The flagellar protein FliT of Paenibacillus poses a problem of mixed chemistry. The site lies mostly on helices, where aromatic and aliphatic side chains sit among charged and polar ones. A binder, here an antibody Fv, has to cover nonpolar surface while compensating the polar groups that it takes out of water.

Target sequence: MLSTRQILDEISVNYTCILRSPCFEVYEEYSEVINKLYSSLEQRSMTDEDKLKLKEIKNMHDEIMQALELEKKTLEKQIVAIEKKKNASNVYNKQASYLNDAFFVDIKN

Starting design: VH: EVQLVQSGAEVKKPGSSVKVSCKASGGTFNTLNLSWVRQAPGQGLEWMGGIFRLIGSTNYAQKFQGRVTITADESTSTAYMELSSLRSEDTAVYYCARVRFEDQVLDSWGQGTLVTVSS VL: NFMLTQPHSVSESPGKTVTISCTRSSGSFNSKEVYWYQQRPGSAPTTVIYRGDELPSGVPDRFSGSIDSSSNSASLTISGLKTEDEADYYCQSRDRIRRSRVFGGGTKLTVL

Backbone model:
Amino acid sequence: MLSTRQILDEISVNYTCILRSPCFEVYEEYSEVINKLYSSLEQRSMTDEDKLKLKEIKNMHDEIMQALELEKKTLEKQIVAIEKKKNASNVYNKQASYLNDAFFVDIKN
Amino acid sequence: EVQLVQSGAEVKKPGSSVKVSCKASGGTFNTLNLSWVRQAPGQGLEWMGGIFRLIGSTNYAQKFQGRVTITADESTSTAYMELSSLRSEDTAVYYCARVRFEDQVLDSWGQGTLVTVSS
Amino acid sequence: NFMLTQPHSVSESPGKTVTISCTRSSGSFNSKEVYWYQQRPGSAPTTVIYRGDELPSGVPDRFSGSIDSSSNSASLTISGLKTEDEADYYCQSRDRIRRSRVFGGGTKLTVL
């Protein structure tokens, strides 16, 4: 059974792994494990040292969210570009559907 | 388990703001992960945004971006949703609901707070 | 942005089976991110299905969930209908790109 500090360290390790290549696919790959680790912090007391570790975790979380926001904006531009080609090609309709499926389907389990 | 008790009904004028509270008990506020969901009269459920209190992470539906602010007060185990620039179409029952981390289900709901916006 | 479309209403007799559909407008469902909520008049919603097909404790096993990839739809099936099943039912999924939650428009179930 992990201690509070060990749980926080594991969250840090998972965020560090995401930060090596921060994108939706990588974030979603780790999200179930991270969610279970956060769930394990319920009913746990936290020391002042643990709270300092949470600030580091928050900083990593915020960096990840910034990377995801940039990816979202890129995907939205790609979707808009595909939709503008819609009037010119039947292939566009199939490609737009495929790209939406590829980006929006995520298996968290 | 976790119980969520919300503030009472409010009547507001257009252009004003409302701040609805949601007090958590029976669980730990430490890792509380909440969503706010509203329901206009005779209409369906609409997600507004959420907060993960532990790290102060908030996220808002695009429709409400710029008008909604979700906060939490650890000392009172209470979360707040503030909606500004109210219009008549903001008349609704506002719910807070706990997000269970493991599977992201909304597994415990507050009783709802009716906000009526009328002149 | 995707939408979840549900029939406005369905009705069926006690003891029978009803299926409520939920169709996603774009992108495929993640089968583990489909949720169903029951709401009786004047009450807050409660969960009847999570992770596409799992039941919370206390929900009878005559409630079931499924996903049909070919039609990009989820279904809530209630067998052995009882009058207490009369309620509004909402499907919900998550939009991973926008990190938001999308509810269906809701289905009023009448048990006649």

All structures and binding effects described here are computed, and none has been measured. The prefixes H: and L: mark the antibody's heavy and light chains, while target residues carry no prefix. Numbering runs sequentially along each chain and follows no antibody scheme. Each round modifies the template, meaning the best design so far, and is compared with it.

## Round 1: L:Arg99Lys

With L:Arg99Lys, in CDR-L3, predicted affinity is far lower. The arginine lies against Met65, whereas the lysine variant cannot be placed reliably on the target. Both side chains are positive, which suggests that charge alone does not account for the arginine's contribution. The starting design remains the template.

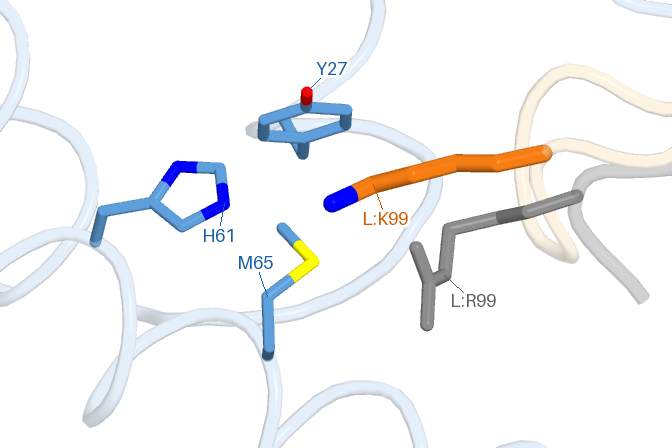
L:Arg99Lys is laid onto the earlier pose, with the old side chain gray, the new one orange, and target residues Tyr27, His61 and Met65 blue. Dashes in these pictures mark polar contacts in a single prediction; a bond that most other predictions lack is treated as absent in the text.

## Round 2: L:Asn30Glu

L:Asn30Glu leaves predicted affinity essentially unchanged. The pose shifts, but neither residue at this CDR-L1 position keeps a lasting contact with FliT, so the added charge probably has little to act on. The change is not kept.

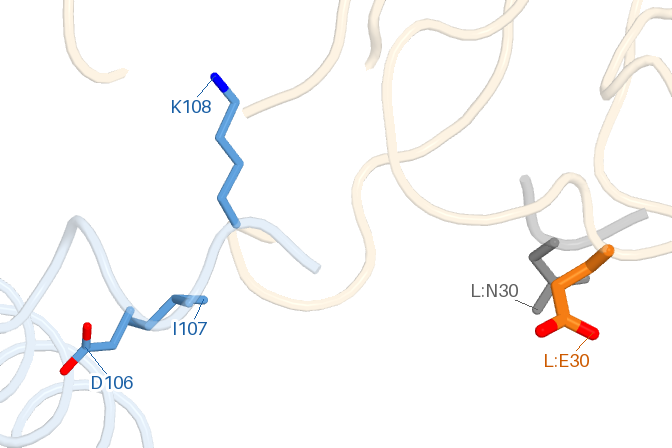
L:Asn30Glu is shown with target residues Asp106, Ile107 and Lys108.

## Round 3: L:Arg99Glu

The charge reversal L:Arg99Glu lowers predicted affinity. Glutamate preserves the contact with Met65 and adds a hydrogen bond to Tyr27, but the antibody moves. L:Arg98 now presses against the similarly charged Lys72, H:Leu54 loses Met46, and H:Phe101 no longer rests against Asn35. These costs may outweigh the local gain, and the template keeps its arginine.

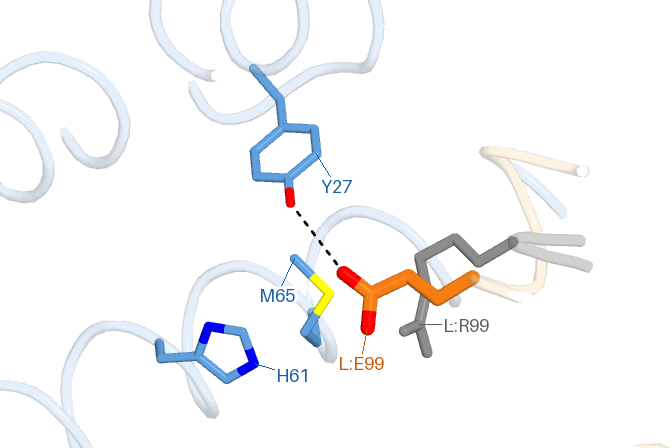
L:Arg99Glu is shown with target residues Tyr27, His61 and Met65.

## Round 4: H:Ile55Arg

Predicted affinity is much lower for H:Ile55Arg, in CDR-H2. The isoleucine leans on His61, and its backbone hydrogen-bonds to Lys58. With arginine, no dependable binding geometry emerges. A long cation may be a poor substitute for a compact hydrocarbon so near a lysine. Isoleucine stays.

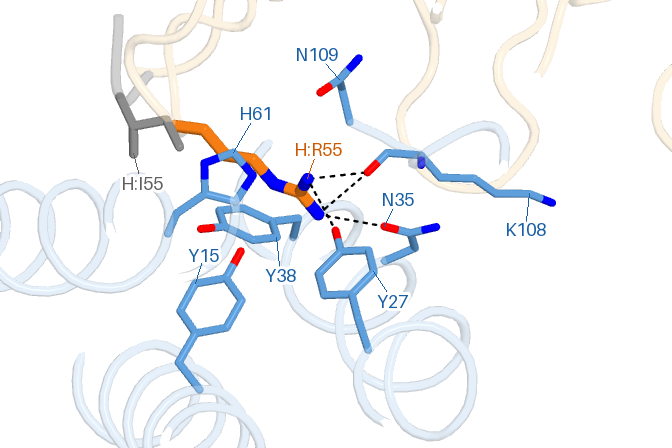
H:Ile55Arg appears with target residues including Tyr27, Tyr38 and His61.

## Round 5: H:Leu54Gly

H:Leu54Gly sharply lowers predicted affinity. This CDR-H2 leucine nestles among the target's Tyr38, Met46 and Leu54, while the glycine variant's placement is uncertain. Removing the side chain presumably uncovers that hydrophobic patch and may also loosen the loop. The change is dropped.

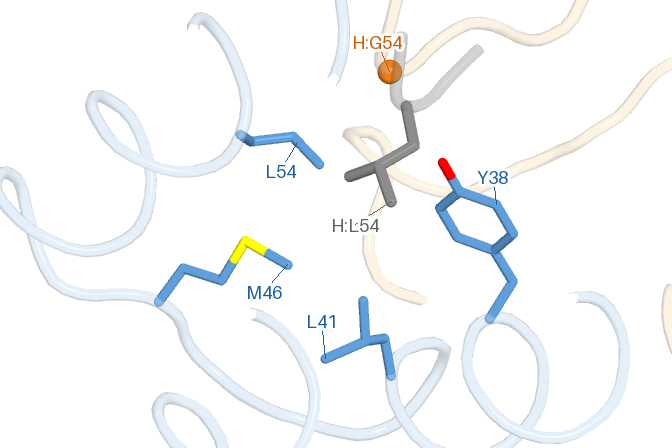
H:Leu54Gly appears with target residues Tyr38, Leu41, Met46 and Leu54.

## Round 6: H:Phe52Tyr

H:Phe52Tyr adds only a hydroxyl to CDR-H2, yet predicted affinity is far lower. The phenylalanine sits against Tyr38. Burying a hydroxyl without a partner could be costly, but the variant gives no trustworthy structure in which to check this. The template retains phenylalanine.

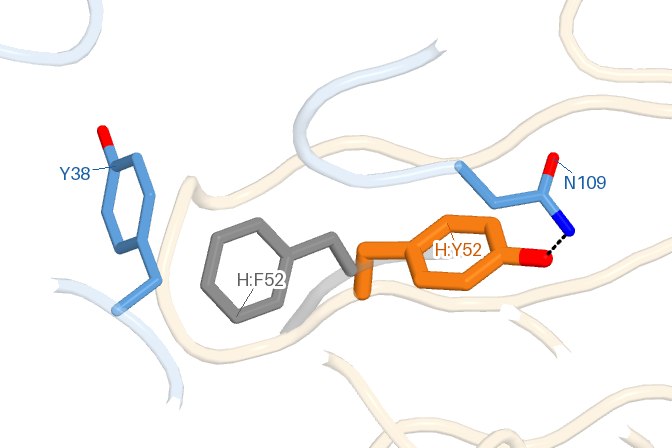
H:Phe52Tyr is drawn with target residues Tyr38 and Asn109.

## Round 7: H:Leu54Thr and H:Phe101Ser

Together, H:Leu54Thr and H:Phe101Ser give much lower predicted affinity. In the template, the leucine covers the patch around Tyr38 and Met46. The phenylalanine, in CDR-H3, lies along Asn35, Tyr38 and Ser39, with its backbone hydrogen-bonded to Asn35. The smaller, polar pair yields no reliable pose, plausibly through lost packing, although the blame cannot be divided. Neither change is kept.

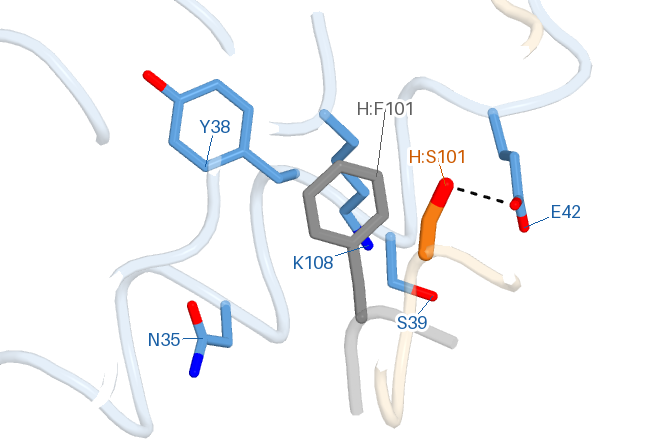
H:Phe101Ser is drawn with target residues including Asn35, Tyr38, Ser39 and Glu42.

## Round 8: H:Glu102His

For H:Glu102His, in CDR-H3, predicted affinity is far lower. The glutamate hydrogen-bonds to Ser39, and the histidine variant has no well-defined position on FliT. An imidazole may fail to reproduce the carboxylate's geometry or charge, though this contact alone hardly explains so large a loss. Glutamate remains.

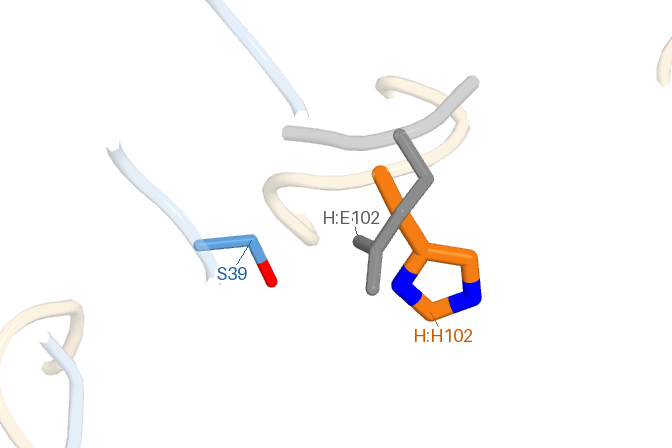
H:Glu102His is laid onto the earlier pose, with target residue Ser39.

## Round 9: L:Ile97Phe

Predicted affinity is higher with L:Ile97Phe, in CDR-L3. Isoleucine contacts Phe24, Lys72 and Phe104. In a shifted pose, phenylalanine keeps Phe24 and Lys72 and meets Leu75 and Phe103 in place of Phe104. The broader ring probably covers this largely nonpolar surface better, enough to offset the loss of the H:Phe101 backbone hydrogen bond to Asn35. This variant becomes the template.

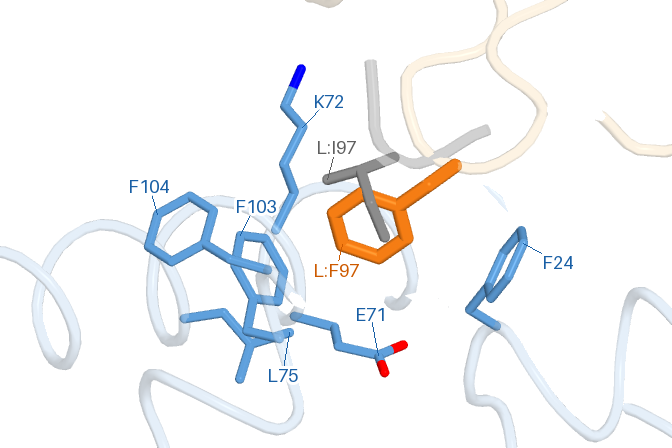
L:Ile97Phe is shown with target residues including Phe24, Lys72, Leu75, Phe103 and Phe104.

## Round 10: H:Phe101Gln

H:Phe101Gln raises predicted affinity. The template's ring offers only packing, against Asn35, Tyr38 and Ser39. Glutamine lies against Tyr38, Ser39 and Glu42, hydrogen-bonds to Asn35, and makes backbone hydrogen bonds to Asn35 and Glu42. As the pose adjusts, H:Gln104 and the backbone of H:Glu102 also bond to Asn35, while H:Thr28 leaves Glu42.

An amide on a flexible stem seems to suit this polar stretch of helix, since it can both pack and satisfy hydrogen-bonding groups. The change joins the template.

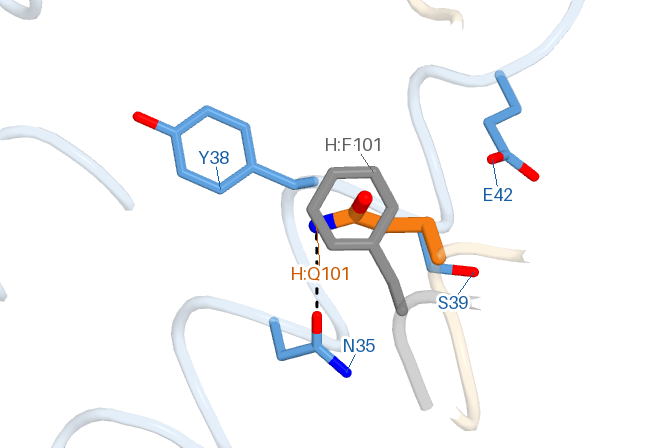
H:Phe101Gln is shown with target residues Asn35, Tyr38, Ser39 and Glu42.

## Round 11: H:Ser57Thr and L:Arg96Tyr

Combining H:Ser57Thr in CDR-H2 with L:Arg96Tyr in CDR-L3 makes predicted affinity far lower. Threonine still touches His61 but lacks the serine's hydrogen bond to it. The arginine rests on Glu28, forms a salt bridge with it and hydrogen-bonds to Ser31, whereas tyrosine only grazes Phe24 and Ser31.

The pose also moves, separating H:Thr28 from Gln43 and breaking the hydrogen bonds between H:Gln101 and Asn35. Lost polar pairing is a likely cause, but neither change is tested alone. Both are discarded.

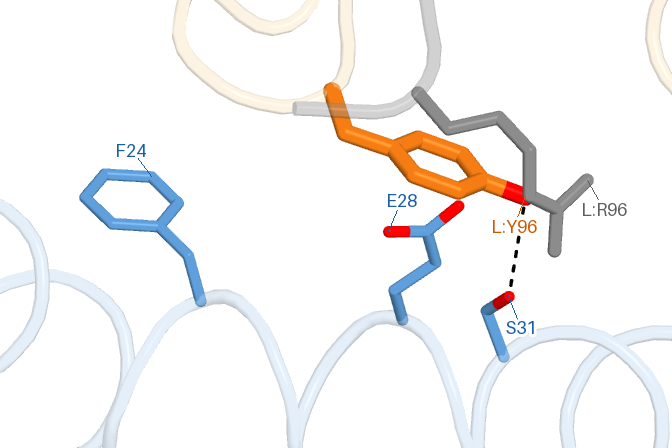
L:Arg96Tyr appears with target residues Phe24, Glu28 and Ser31.

## Round 12: H:Thr28Ile and H:Thr31Asn

The CDR-H1 pair H:Thr28Ile and H:Thr31Asn gives higher predicted affinity. Where H:Thr28 touches Gln43, isoleucine reaches Arg44 as well. Where H:Thr31 simply rests on Glu42, asparagine adds hydrogen bonds to the backbone of Leu41, Glu42 and Arg44. In the adjusted pose, H:Leu54 gains contact with Leu41 and H:Ile55 with Tyr38.

A target helix gives way to a loop here, and such junctions often expose backbone groups that an amide can satisfy. That may explain part of the gain, but the credit belongs to the pair, and both enter the template.

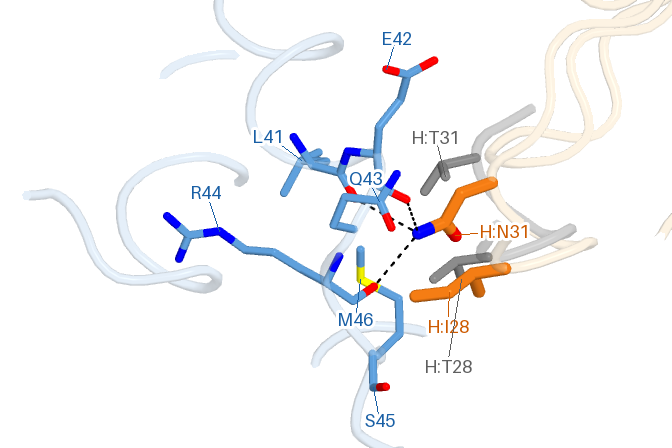
H:Thr28Ile and H:Thr31Asn appear with the target segment from Leu41 to Met46.

## Round 13: L:Phe97Ile

The reversion L:Phe97Ile lowers predicted affinity. Phenylalanine contacts Phe24, Lys72 and Leu75, while isoleucine meets Phe24 and Ile107. The result agrees with round 9 and suggests that the ring's reach toward Lys72 and Leu75 matters. Phenylalanine is retained.

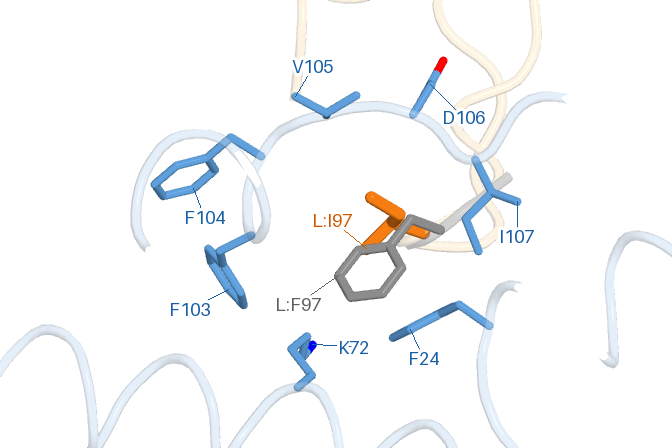
L:Phe97Ile is drawn with target residues Phe24, Lys72 and Phe103 through Ile107.

## Round 14: H:Phe52Met and L:Arg96Ile

Predicted affinity is lower when H:Phe52Met accompanies L:Arg96Ile. Methionine maintains the phenylalanine's contact with Tyr38. Isoleucine gives up the arginine's salt bridge to Glu28 and hydrogen bond to Ser31, and merely brushes Phe24, Tyr27 and Ile107. The pose shifts, and H:Ile55 loses Tyr38. The contacts point toward the missing arginine, though a cost from methionine cannot be excluded. The template stands.

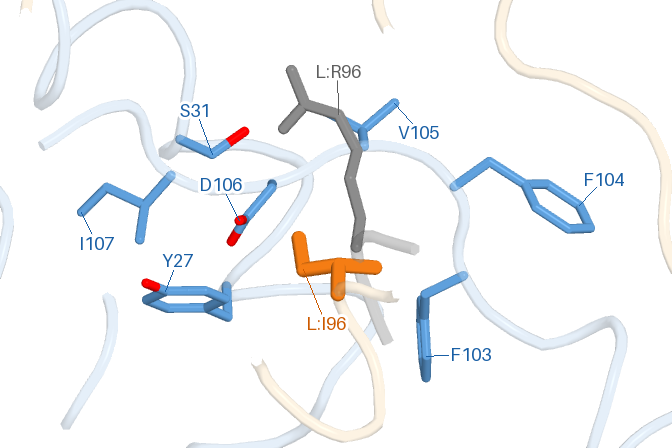
L:Arg96Ile is drawn with target residues Tyr27, Ser31 and Phe103 through Ile107.

## Round 15: L:Phe97Gly

With L:Phe97Gly, predicted affinity is lower. The ring's packing against Phe24, Lys72 and Leu75 gives way, in an altered pose, to faint contact with Phe24 and Leu68. Glycine presumably leaves too much of this surface uncovered, and the change is not adopted.

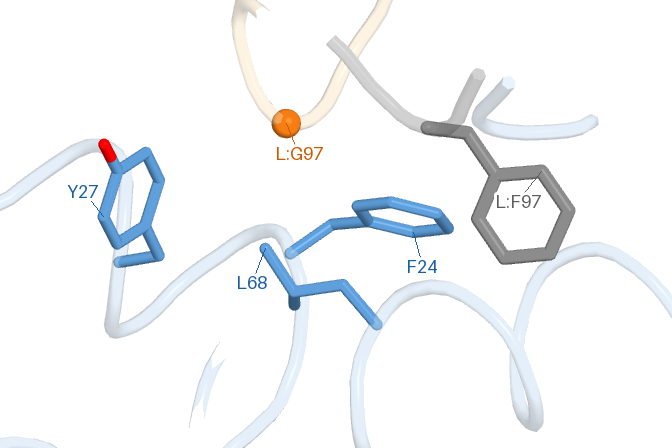
L:Phe97Gly is shown with the old binder laid onto the new pose, along with target residues Phe24, Tyr27 and Leu68.

## The resulting design

The best design overall is the template from round 12, carrying H:Thr28Ile, H:Thr31Asn, H:Phe101Gln and L:Ile97Phe. Its predicted affinity is far higher than that of the starting design, and its interface is modelled with confidence.

Final design: VH: EVQLVQSGAEVKKPGSSVKVSCKASGGIFNNLNLSWVRQAPGQGLEWMGGIFRLIGSTNYAQKFQGRVTITADESTSTAYMELSSLRSEDTAVYYCARVRQEDQVLDSWGQGTLVTVSS VL: NFMLTQPHSVSESPGKTVTISCTRSSGSFNSKEVYWYQQRPGSAPTTVIYRGDELPSGVPDRFSGSIDSSSNSASLTISGLKTEDEADYYCQSRDRFRRSRVFGGGTKLTVL

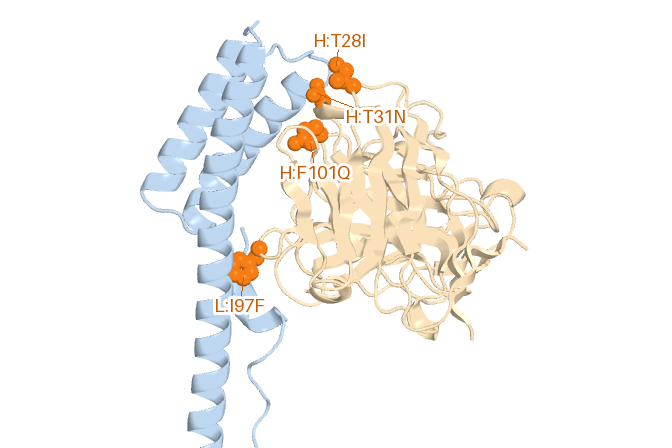
The final complex shows the target in pale blue and the binder in pale orange, with side chains that differ from the start as orange spheres.

## What FliT asks of a binder

The predictions favor nonpolar side chains in two regions. Around Tyr38, these are H:Phe52, H:Leu54 and H:Ile55, with the leucine extending to the target's Leu41, Met46 and Leu54. Against Phe24, Lys72 and Leu75, the aromatic L:Phe97 is preferred to isoleucine or glycine.

From Ser39 to Arg44, the favored design uses amides. H:Gln101 lies along the helix and bonds through its backbone to Glu42, although its earlier hydrogen bonds to Asn35 do not persist in the final model. H:Asn31 engages the target backbone beside H:Ile28, and these two are supported only as a pair.

Salt bridges join H:Arg98 to Glu42 and L:Arg96 to Glu28, and H:Ser57 hydrogen-bonds to His61, though no round isolates their contributions. The predictions also favor keeping L:Arg99, against Met65, and H:Glu102, for reasons the contacts only partly explain.

The changes to avoid, on this computed evidence, are those that strip the nonpolar CDR-H2 residues of bulk, add charge or a hydroxyl to them, or sacrifice the polar pairing at Glu28 and Ser31. Chemical similarity is no safeguard, since L:Arg99Lys and H:Phe52Tyr both give far lower predicted affinity.